# Mutations in an antibody Fv modelled against a molybdopterin synthase sulfur carrier subunit

The starting design was an antibody Fv that sat across the strands and C-terminal tail of the molybdopterin synthase sulfur carrier subunit from Schekmanbacteria bacterium.

Target: MTLKILYFAAIREKLGKKSEEITAREGETVGDLMKRLSEKYEIVAQMEKTLMVAVNKEYRDNSYLLKDGDEVALIPPVSGGQ

Starting design: VH: QVQLVQSGAEVKKPGSSVKVSCKASGGSLSRYMVSWVRQAPGQGLEWMGWILPLLSIKNYAQKFQGRVIITADESSNTAYMELNSLKSEDTAVYYCAKSLDELSPDGSISTYIVLDIWGQGTMVTVSS VL: DIVLTQTPLSLPVSLGDQASISCRSSQSLLDSDGDNLLHWYLQKPGQSPKLLIYKASNRFSGVPDRFSGSGSGTDFTLKISRVEAEDLGVYFCSQGYSFRSITFGAGTKLELK

A model of the two together, with the target as the first chain:
């Protein structure tokens, strides 16, 4: 399945891109995706505990099951990425 | 200073819907999280959900998932809460409230939610 | 969900008394920055809630210094050094830790003896 990842703020700046298309396996959750992105990008790993993740403009936790065509927004915190 | 003014009291029949408005003045709502909180007569406070208008991102309390729709209209500086399939236990005062911290210009947000400005409340009575 | 337990549920006082209200959280509210993400609201009779204290100990703008908040992790206290008539009403503790949910304590009614 194909996902569109949207990057904001410090993540967008560090990666130099606003978005990315990613191929994902069926049954992948938000938590699984965040683990893969954290392994790929250090900036995501640093913020993993404090990021707001929205799928199709609705907040979702790590257990949410992703679907083909989902738009996943990564929104970092203001105060120090803690 | 932002002020929040809500629509007037409503009397509804079971099975109908209600839509409450929350209009801001003295500042824009677009960069704040706007929450809806209700209070049944003689009871405590119950959070229903929030919206971040600028990004159109929302979250609903599990209890209300599937019955509540929270929206915002940036052009009118107004947030809305719609509750469907009304029951007598939905009789309550409904409040809107905004977060203390706003979304930064670069699109980052505060990791916590504190409600500093509240609307005056809207009484919704559900009776047959 | 994070459960907040307030004690007492009713607190009868005389004007000028000290008052103390407790809030206990089912989970730690201490974040990675060292902030305790517990907040206090006052709802006066017939009014909407108003913010008093945020992040355990910070007084909101315009709140008198007779109000103070303390605590860390799971145990929090709101104190009023000298109760005045305008302090009567229901006090709620609240948490908004992360974006998942906002929860409230059941409330403590501060009322005259």
């Amino acid at each position: 399945m194909t996902l569109k990842i949207l990057y904001f703020a410090a993540i967008r700046e560090k990666l130099g891109k606003k978005s990315e298309e990613i191929t994902a396996r069926e049954g992948e959750t938000v938590g699984d995706l965040m683990k893969r992105l954290s392994e790929k990008y250090e900036i995501v790993a640093q913020m993993e505990k404090t990021l707001m993740v929205a799928v199709n403009k609705e907040y979702r936790d790590n257990s949410y099951l992703l679907k083909d065509g989902d738009e996943v927004a990564l929104i970092p915190p203001v105060s120090g990425g803690q | 200073q932002v002020q929040l003014v809500q629509s007037g009291a409503e009397v509804k029949k079971p099975g109908s819907s209600v839509k409450v408005s929350c209009k801001a003045s003295g500042g824009s709502l677009s960069r704040y999280m706007v929450s809806w909180v209700r209070q049944a007569p003689g009871q405590g406070l119950e959070w229903m959900g929030w919206i971040l208008p600028l990004l159109s991102i929302k979250n609903y309390a599990q209890k209300f998932q599937g019955r509540v729709i929270i929206t915002a209209d940036e052009s009118s500086n107004t947030a809305y809460m719609e509750l469907n399939s009304l029951k007598s236990e939905d009789t309550a005062v409904y409040y809107c409230a905004k977060s203390l911290d706003e979304l930064s210009p670069d699109g980052s947000i505060s990791t916590y939610i504190v409600l500093d400005i509240w609307g005056q409340g809207t009484m919704v009575t559900v009776s047959s | 969900d994070i459960v907040l337990t307030q004690t007492p549920l009713s607190l009868p006082v005389s004007l000028g008394d000290q008052a103390s209200i407790s809030c206990r959280s089912s989970q730690s509210l201490l974040d990675s920055d060292g902030d305790n993400l517990l907040h206090w609201y006052l709802q006066k009779p017939g009014q909407s809630p108003k913010l008093l204290i945020y992040k355990a100990s910070n007084r909101f703008s315009g709140v008198p210094d007779r109000f103070s908040g303390s605590g860390s992790g799971t145990d929090f206290t709101l104190k009023i050094s000298r109760v005045e008539a305008e302090d009567l009403g229901v006090y709620f503790c609240s948490q908004g830790y992360s974006f998942r949910s906002i929860t409230f304590g059941a409330g403590t009614k501060l009322e005259l003896k």

H: and L: mark the binder's heavy and light chains, and unprefixed residues belong to the target. Numbering is sequential along each chain. All structures and binding outcomes were computed, and none was measured experimentally.

CDR-H3 ran along I75 to V78, with backbone hydrogen bonds from H:I109 to P76 and V78 and from H:D106 to A9. CDR-H2 covered A54 and K57 to Y59, while H:W50 and L:F99 both lay against M52 and Y59. Each design was built from, and compared with, the best so far, called the baseline.

## H:I109L + L:S32G + L:F99I

H:I109 packed against M52 and I75, L:F99 in CDR-L3 met M52 and Y59, and L:S32 in CDR-L1 had no stable contact. With leucine, glycine and isoleucine at H:109, L:32 and L:99, the design was a much poorer predicted binder. It could not be placed reliably on the target. Removing the L:F99 ring may have mattered, but the mutations could not be separated.

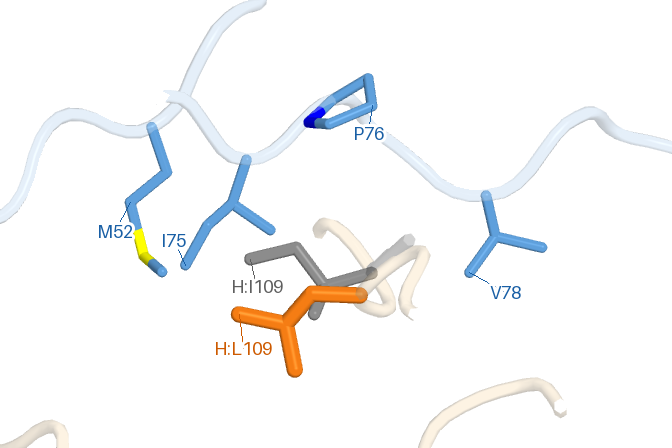
H:I109L near M52, I75, P76 and V78, with the old side chain gray, the new one orange and target residues blue. In every panel, a dashed line is a polar contact in that particular model; the text follows the consensus of the predictions, so the two can differ.

## H:M33I + H:S104N + H:I109W

H:M33 in CDR-H1 grazed M52, H:S104 in CDR-H3 grazed V78, and H:I109 lay between M52 and I75. This combination made a much poorer predicted binder. H:W109 kept M52 and the backbone bond to V78 but lost I75 and the bond to P76, suggesting that tryptophan was too bulky. H:I33 made no stable contact, H:N104 stayed marginal, and H:W50 and H:S108 lost Y59 and P76, respectively.

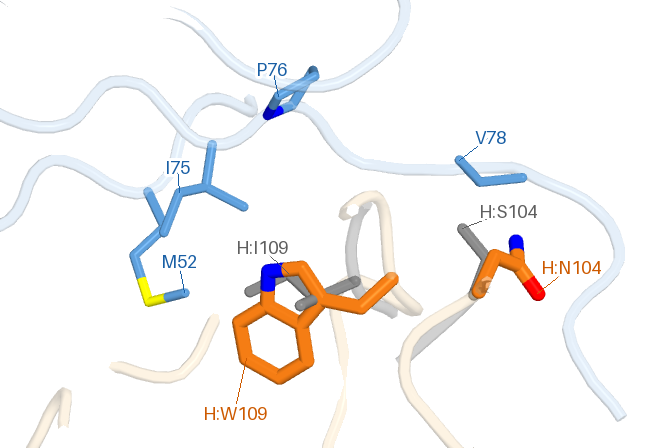
H:I109W and H:S104N with M52, I75, P76 and V78.

## H:K58N + H:N59F + L:R100K

In CDR-H2, the H:K58 backbone bonded to K57 and Y59, and H:N59 rested on Y59. L:R100 also touched Y59 and formed a salt bridge with D61. Replacing all three gave a much poorer predicted binder, with no dependable pose. Altering so much around Y59 at once probably disrupted that patch.

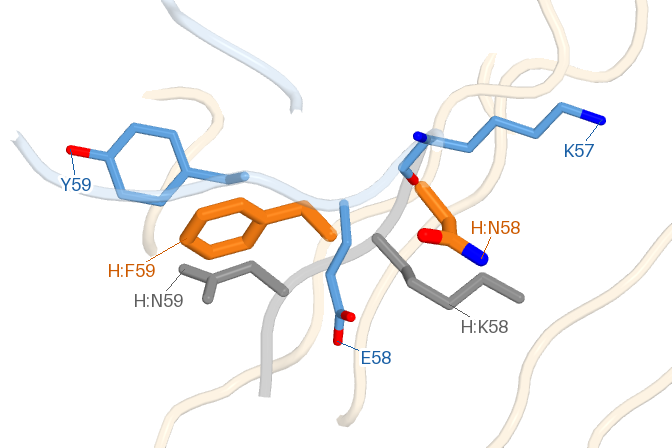
H:K58N and H:N59F beside K57, E58 and Y59.

## H:L55V + H:S108I + H:S110Y

H:L55 in CDR-H2 brushed K57 and I75. In CDR-H3, H:S108 fitted against P76, P77 and V78, and H:S110 skimmed V78. The design was a much poorer predicted binder, and its position on the target was uncertain. Larger side chains on both sides of H:I109 may have hindered backbone pairing with the tail.

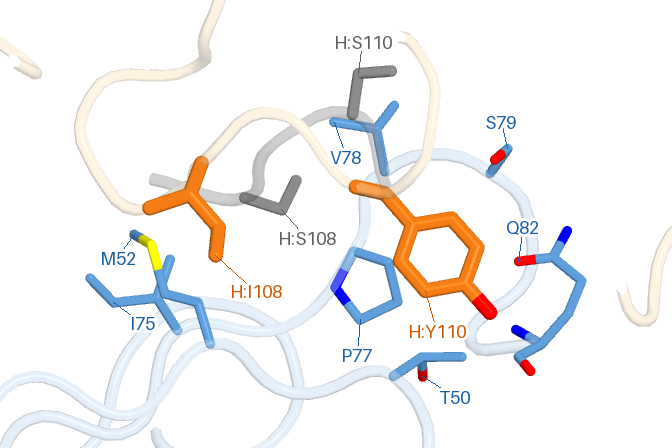
H:S108I and H:S110Y, overlaid on the baseline pose, near I75, P77, V78 and S79.

## H:S56N + H:S110L + L:D33N

These positions were peripheral: H:S56 in CDR-H2 lay near K57, H:S110 near V78 and L:D33 in CDR-L1 near Q82. The result was a comparable predicted binder, and the baseline stood. L:N33 gained a hydrogen bond to the G81 backbone, while H:W50 lost Y59. H:N56 and H:L110 remained marginal, which may explain why they were tolerated.

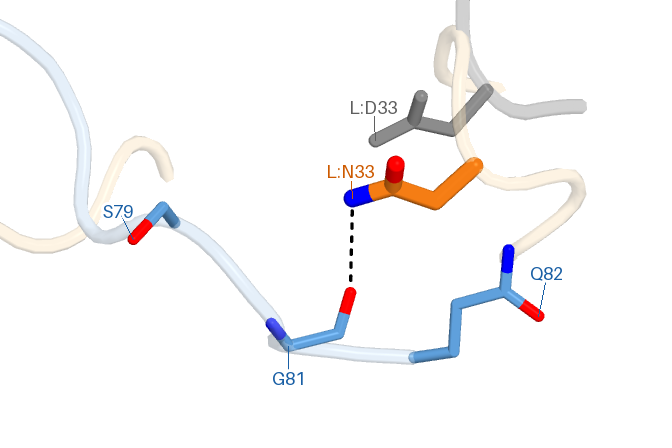
L:D33N with S79, G81 and Q82.

## L:D33Y

Tyrosine alone replaced the aspartate that grazed the terminal Q82. This design was a better predicted binder and became the baseline. L:Y33 packed against G80 and G81. Glycines leave their backbone exposed, which plausibly suited a flat ring, and removing a negative charge near the target's C-terminus may also have helped.

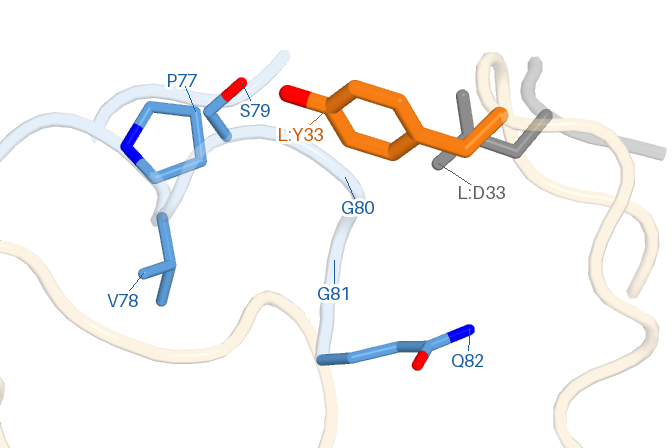
L:D33Y beside the tail from P77 to Q82.

## H:K58N + H:D101N + L:F99V

H:K58 paired with K57 and Y59 through its backbone, H:D101 in CDR-H3 had no lasting contact, and L:F99 covered M52 and Y59. The mutations produced a much poorer predicted binder. H:N58 preserved the backbone bonds and H:N101 just reached Q82. L:V99, however, only brushed M52, and both it and H:W50 lost Y59. Valine was probably too short to replace the ring.

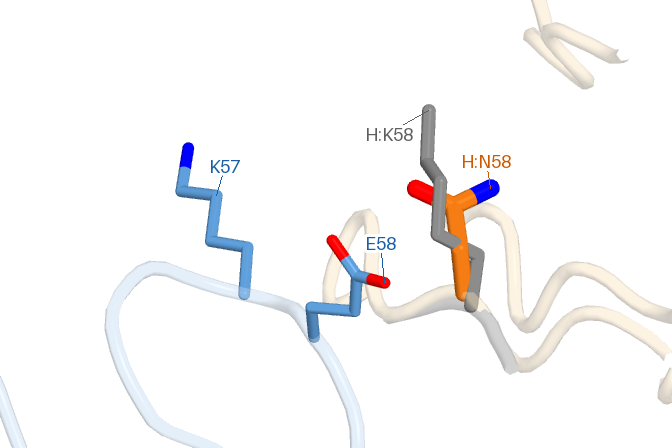
H:K58N next to K57 and E58.

## H:S56Y + L:R100G

H:S56 lay at the edge of K57, and in this baseline L:R100 leaned on Y59 without the D61 salt bridge. The pair yielded a poorer predicted binder. H:Y56 gained no packing, and L:G100 scarcely reached Y59. Loss of the long arginine side chain against that ring was the likelier cause.

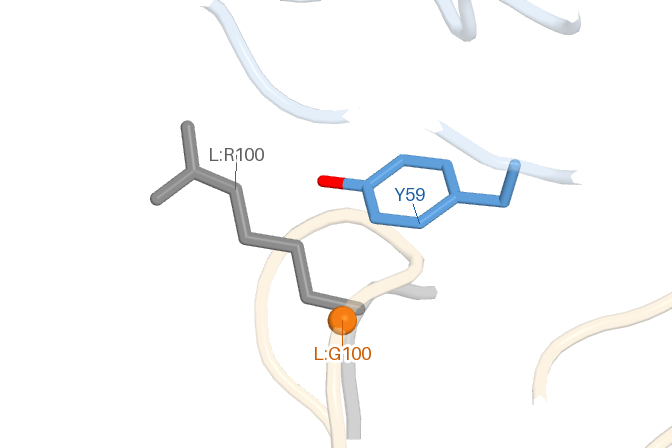
L:R100G with Y59.

## H:S56N + H:I57V + H:G107Q

H:I57 in CDR-H2 contacted A54 and K57, with H:S56 loosely alongside K57. H:G107 in CDR-H3 sat just off F8, A9 and I75. A poorer predicted binder resulted. H:V57 kept A54 but lost K57, which H:N56 now met, and H:Q107 only skirted F8, I75 and P76. The shorter valine and a polar amide facing hydrophobic residues may each have contributed.

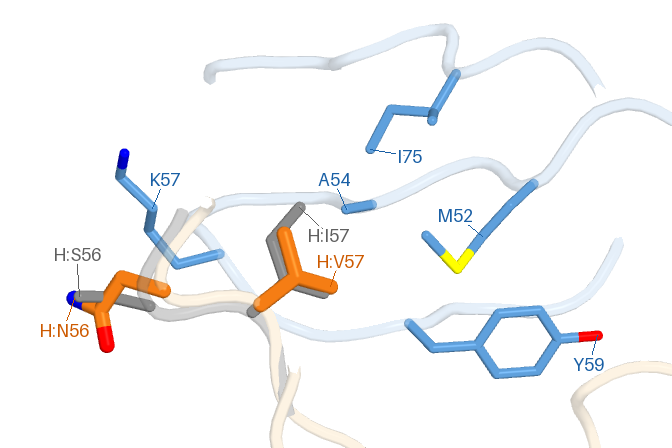
H:I57V and H:S56N near M52, A54, K57, Y59 and I75.

## H:G107I + H:I109L + L:Y33D

H:G107 offered no side chain to F8 and I75, H:I109 packed against M52 and I75, and L:Y33 covered G80 and G81. Together the mutations gave a better predicted binder, and all were carried into the new baseline. H:I107 now packed against F8 and I75. H:L109 kept its backbone bonds but lost its side-chain packing, and the restored L:D33 only grazed G80. Filling the hydrophobic space at H:107 was the likeliest benefit, although it was not tested alone.

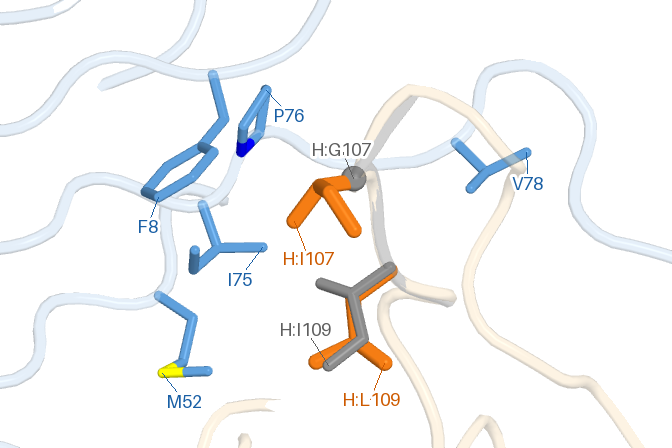
H:I109L and H:G107I with F8, M52, I75, P76 and V78.

## H:I57A + L:D33H

H:I57 now touched M52 as well as A54 and K57, while L:D33 lay close to G80. With alanine and histidine in their places, the design was a much poorer predicted binder. No reliable pose emerged. Because L:33 had accepted varied residues, lost hydrophobic bulk at H:57 seemed the more probable cause.

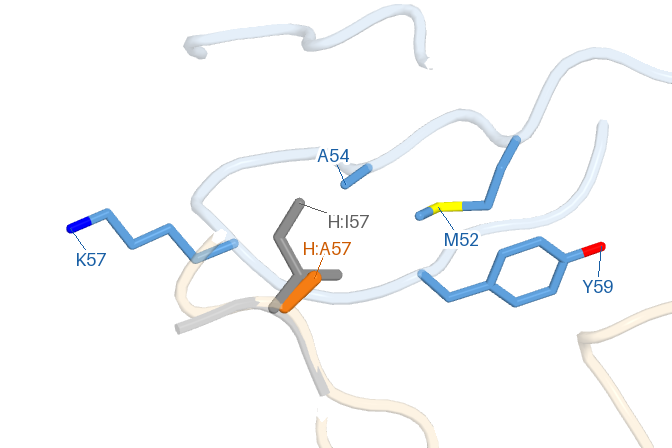
H:I57A, overlaid on the baseline pose, near M52, A54, K57 and Y59.

## H:S108L

H:S108 sat against P76 and V78. Leucine here was enough to make a much poorer predicted binder. H:L108 additionally reached A9 and P77, and H:L109 gained I75. However, H:D106 lost its backbone bond to A9, H:I107 lost I75, and L:R100 lost the D61 salt bridge present in this baseline. The larger side chain apparently gained contacts by displacing the surrounding loop.

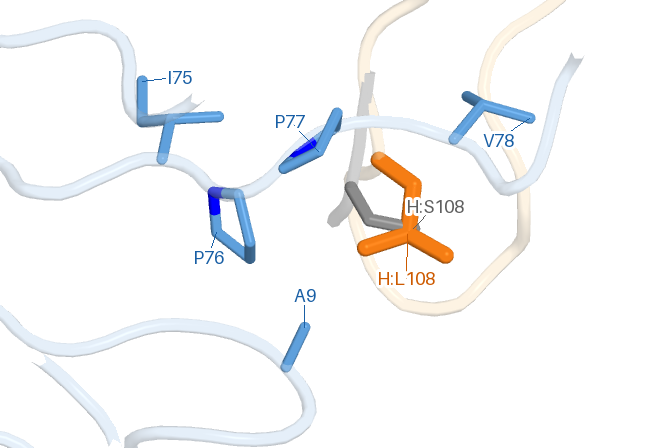
H:S108L with A9 and I75 to V78.

## H:S56D

H:S56 made only glancing contact with K57. The aspartate design was neither a better nor a poorer predicted binder, and was not retained. H:D56 packed against K57, but no salt bridge appeared. Opposite charges at a peripheral site may gain little over their interactions with water.

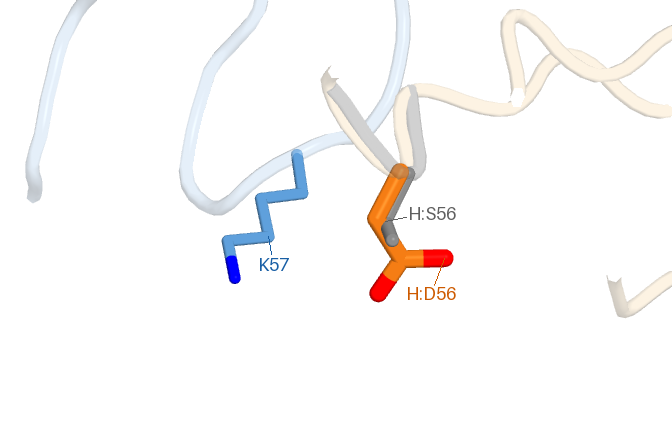
H:S56D beside K57.

## H:D101N + H:I107G + H:L109V

H:D101 had no stable partner, H:I107 covered F8 and I75, and H:L109 bonded to the P76 and V78 backbone. This design was a poorer predicted binder. H:G107 lost F8 and only brushed I75, and H:I57 lost M52. H:V109 kept the backbone bonds and packed against M52 and I75, H:L55 gained I75, and H:N101 met Q82. These gains did not compensate, again suggesting that the H:107 side chain mattered.

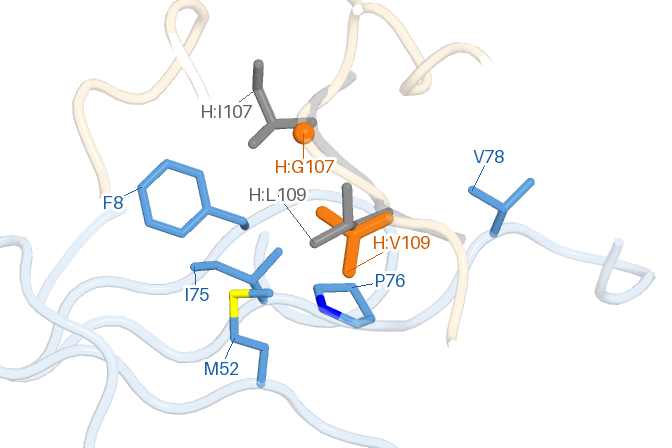
H:L109V and H:I107G with F8, M52, I75, P76 and V78.

## H:Y112R

H:Y112 in CDR-H3 had no persistent target contact. Arginine gave an equivalent predicted binder, leaving the baseline unchanged. H:R112 also found no partner, consistent with a position outside the interface, although neighbouring H:T111 lost P77.

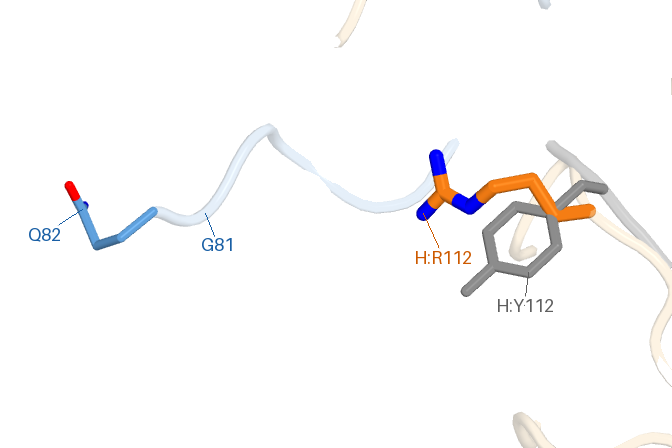
H:Y112R near G81 and Q82.

## H:I107F + L:F99Y

H:I107 spanned F8 and I75, and L:F99 spanned M52 and Y59. Enlarging both led to a poorer predicted binder. H:F107 kept only F8 and L:Y99 only M52, while H:L109 picked up I75. Both sites appeared sensitive to shape, though neither mutation could be blamed individually.

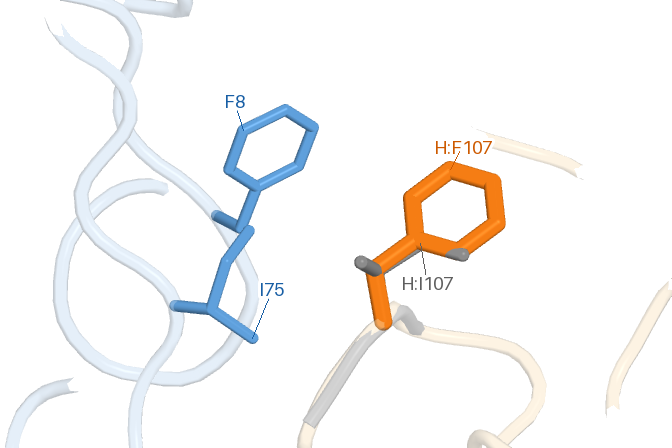
H:I107F with F8 and I75.

## H:Y112A + L:F99M

H:Y112 was not engaged with the target, whereas L:F99 packed against M52 and Y59. The design proved a much poorer predicted binder and had no well-defined pose. Since H:112 had tolerated arginine, replacing the rigid L:F99 ring with flexible methionine was the stronger suspect. An effect of alanine on the loop could not be excluded.

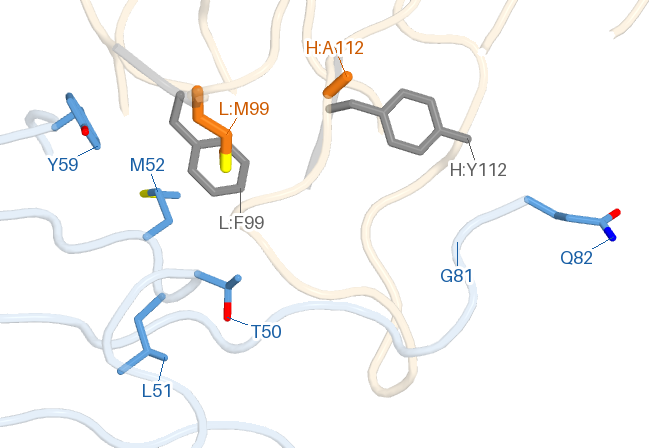
L:F99M and H:Y112A, overlaid on the baseline pose, near T50, M52, Y59, G81 and Q82.

## H:S104T + L:D33K

H:S104 lightly touched V78, and L:D33 lightly touched G80. These mutations made a better predicted binder, and both were kept. H:T104 remained marginal, while L:K33 packed against G80. As with tyrosine, a longer, non-acidic side chain may have suited the tail, though a contribution from threonine remained possible.

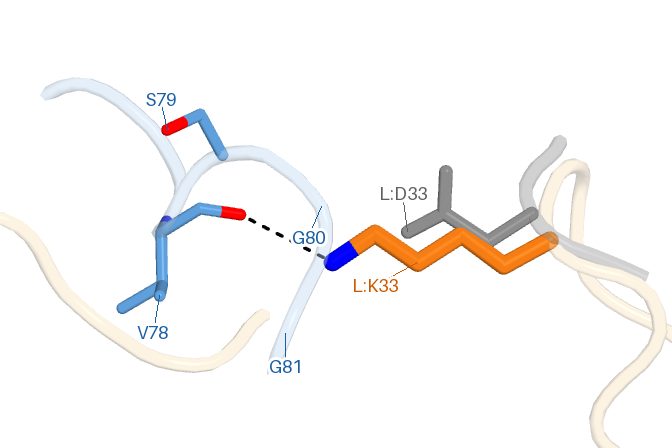
L:D33K beside V78, S79, G80 and G81.

## Final design

The best design carried H:S104T + H:G107I + H:I109L + L:D33K. It was a much better predicted binder than the start, and its interface was modelled with confidence.

Final design: VH: QVQLVQSGAEVKKPGSSVKVSCKASGGSLSRYMVSWVRQAPGQGLEWMGWILPLLSIKNYAQKFQGRVIITADESSNTAYMELNSLKSEDTAVYYCAKSLDELTPDISLSTYIVLDIWGQGTMVTVSS VL: DIVLTQTPLSLPVSLGDQASISCRSSQSLLDSKGDNLLHWYLQKPGQSPKLLIYKASNRFSGVPDRFSGSGSGTDFTLKISRVEAEDLGVYFCSQGYSFRSITFGAGTKLELK

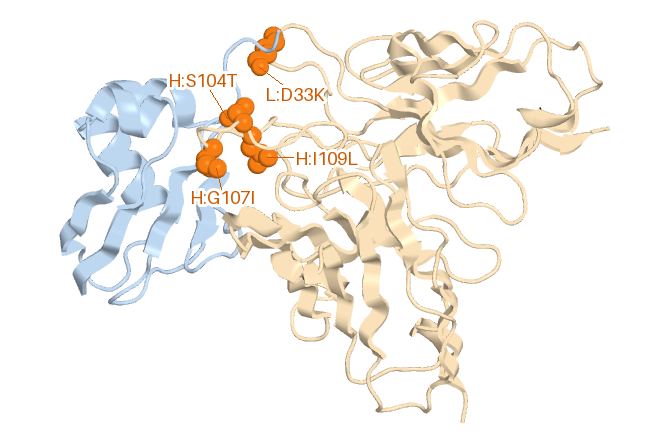
The final complex, with the target pale blue, the binder pale orange and side chains differing from the start as orange spheres.

## What the predictions favored

The modelled interface rested on backbone pairing: H:K58 with K57 and Y59, H:D106 with A9, and H:109 with P76 and V78. Around these bonds, the predictions favored closely fitted hydrophobic side chains. These were isoleucine at H:107 against F8 and I75, isoleucine at H:57 over M52 and A54, and phenylalanine at L:99 beside H:W50 on M52 and Y59. H:N59 and L:R100 completed the packing around Y59.

H:108 was best left as a small serine, and H:109 as a medium aliphatic residue. At L:33, the favored designs included tyrosine or lysine reaching G80. Changes at H:56 and H:112 brought no predicted gain.

The predictions argued against bulk at H:108, tryptophan at H:109, shortening H:57 or L:100, and replacing L:F99. Of these, only H:S108L was tested alone, and it showed that extra contacts at one residue could accompany a much poorer predicted binder when neighbouring interactions were lost.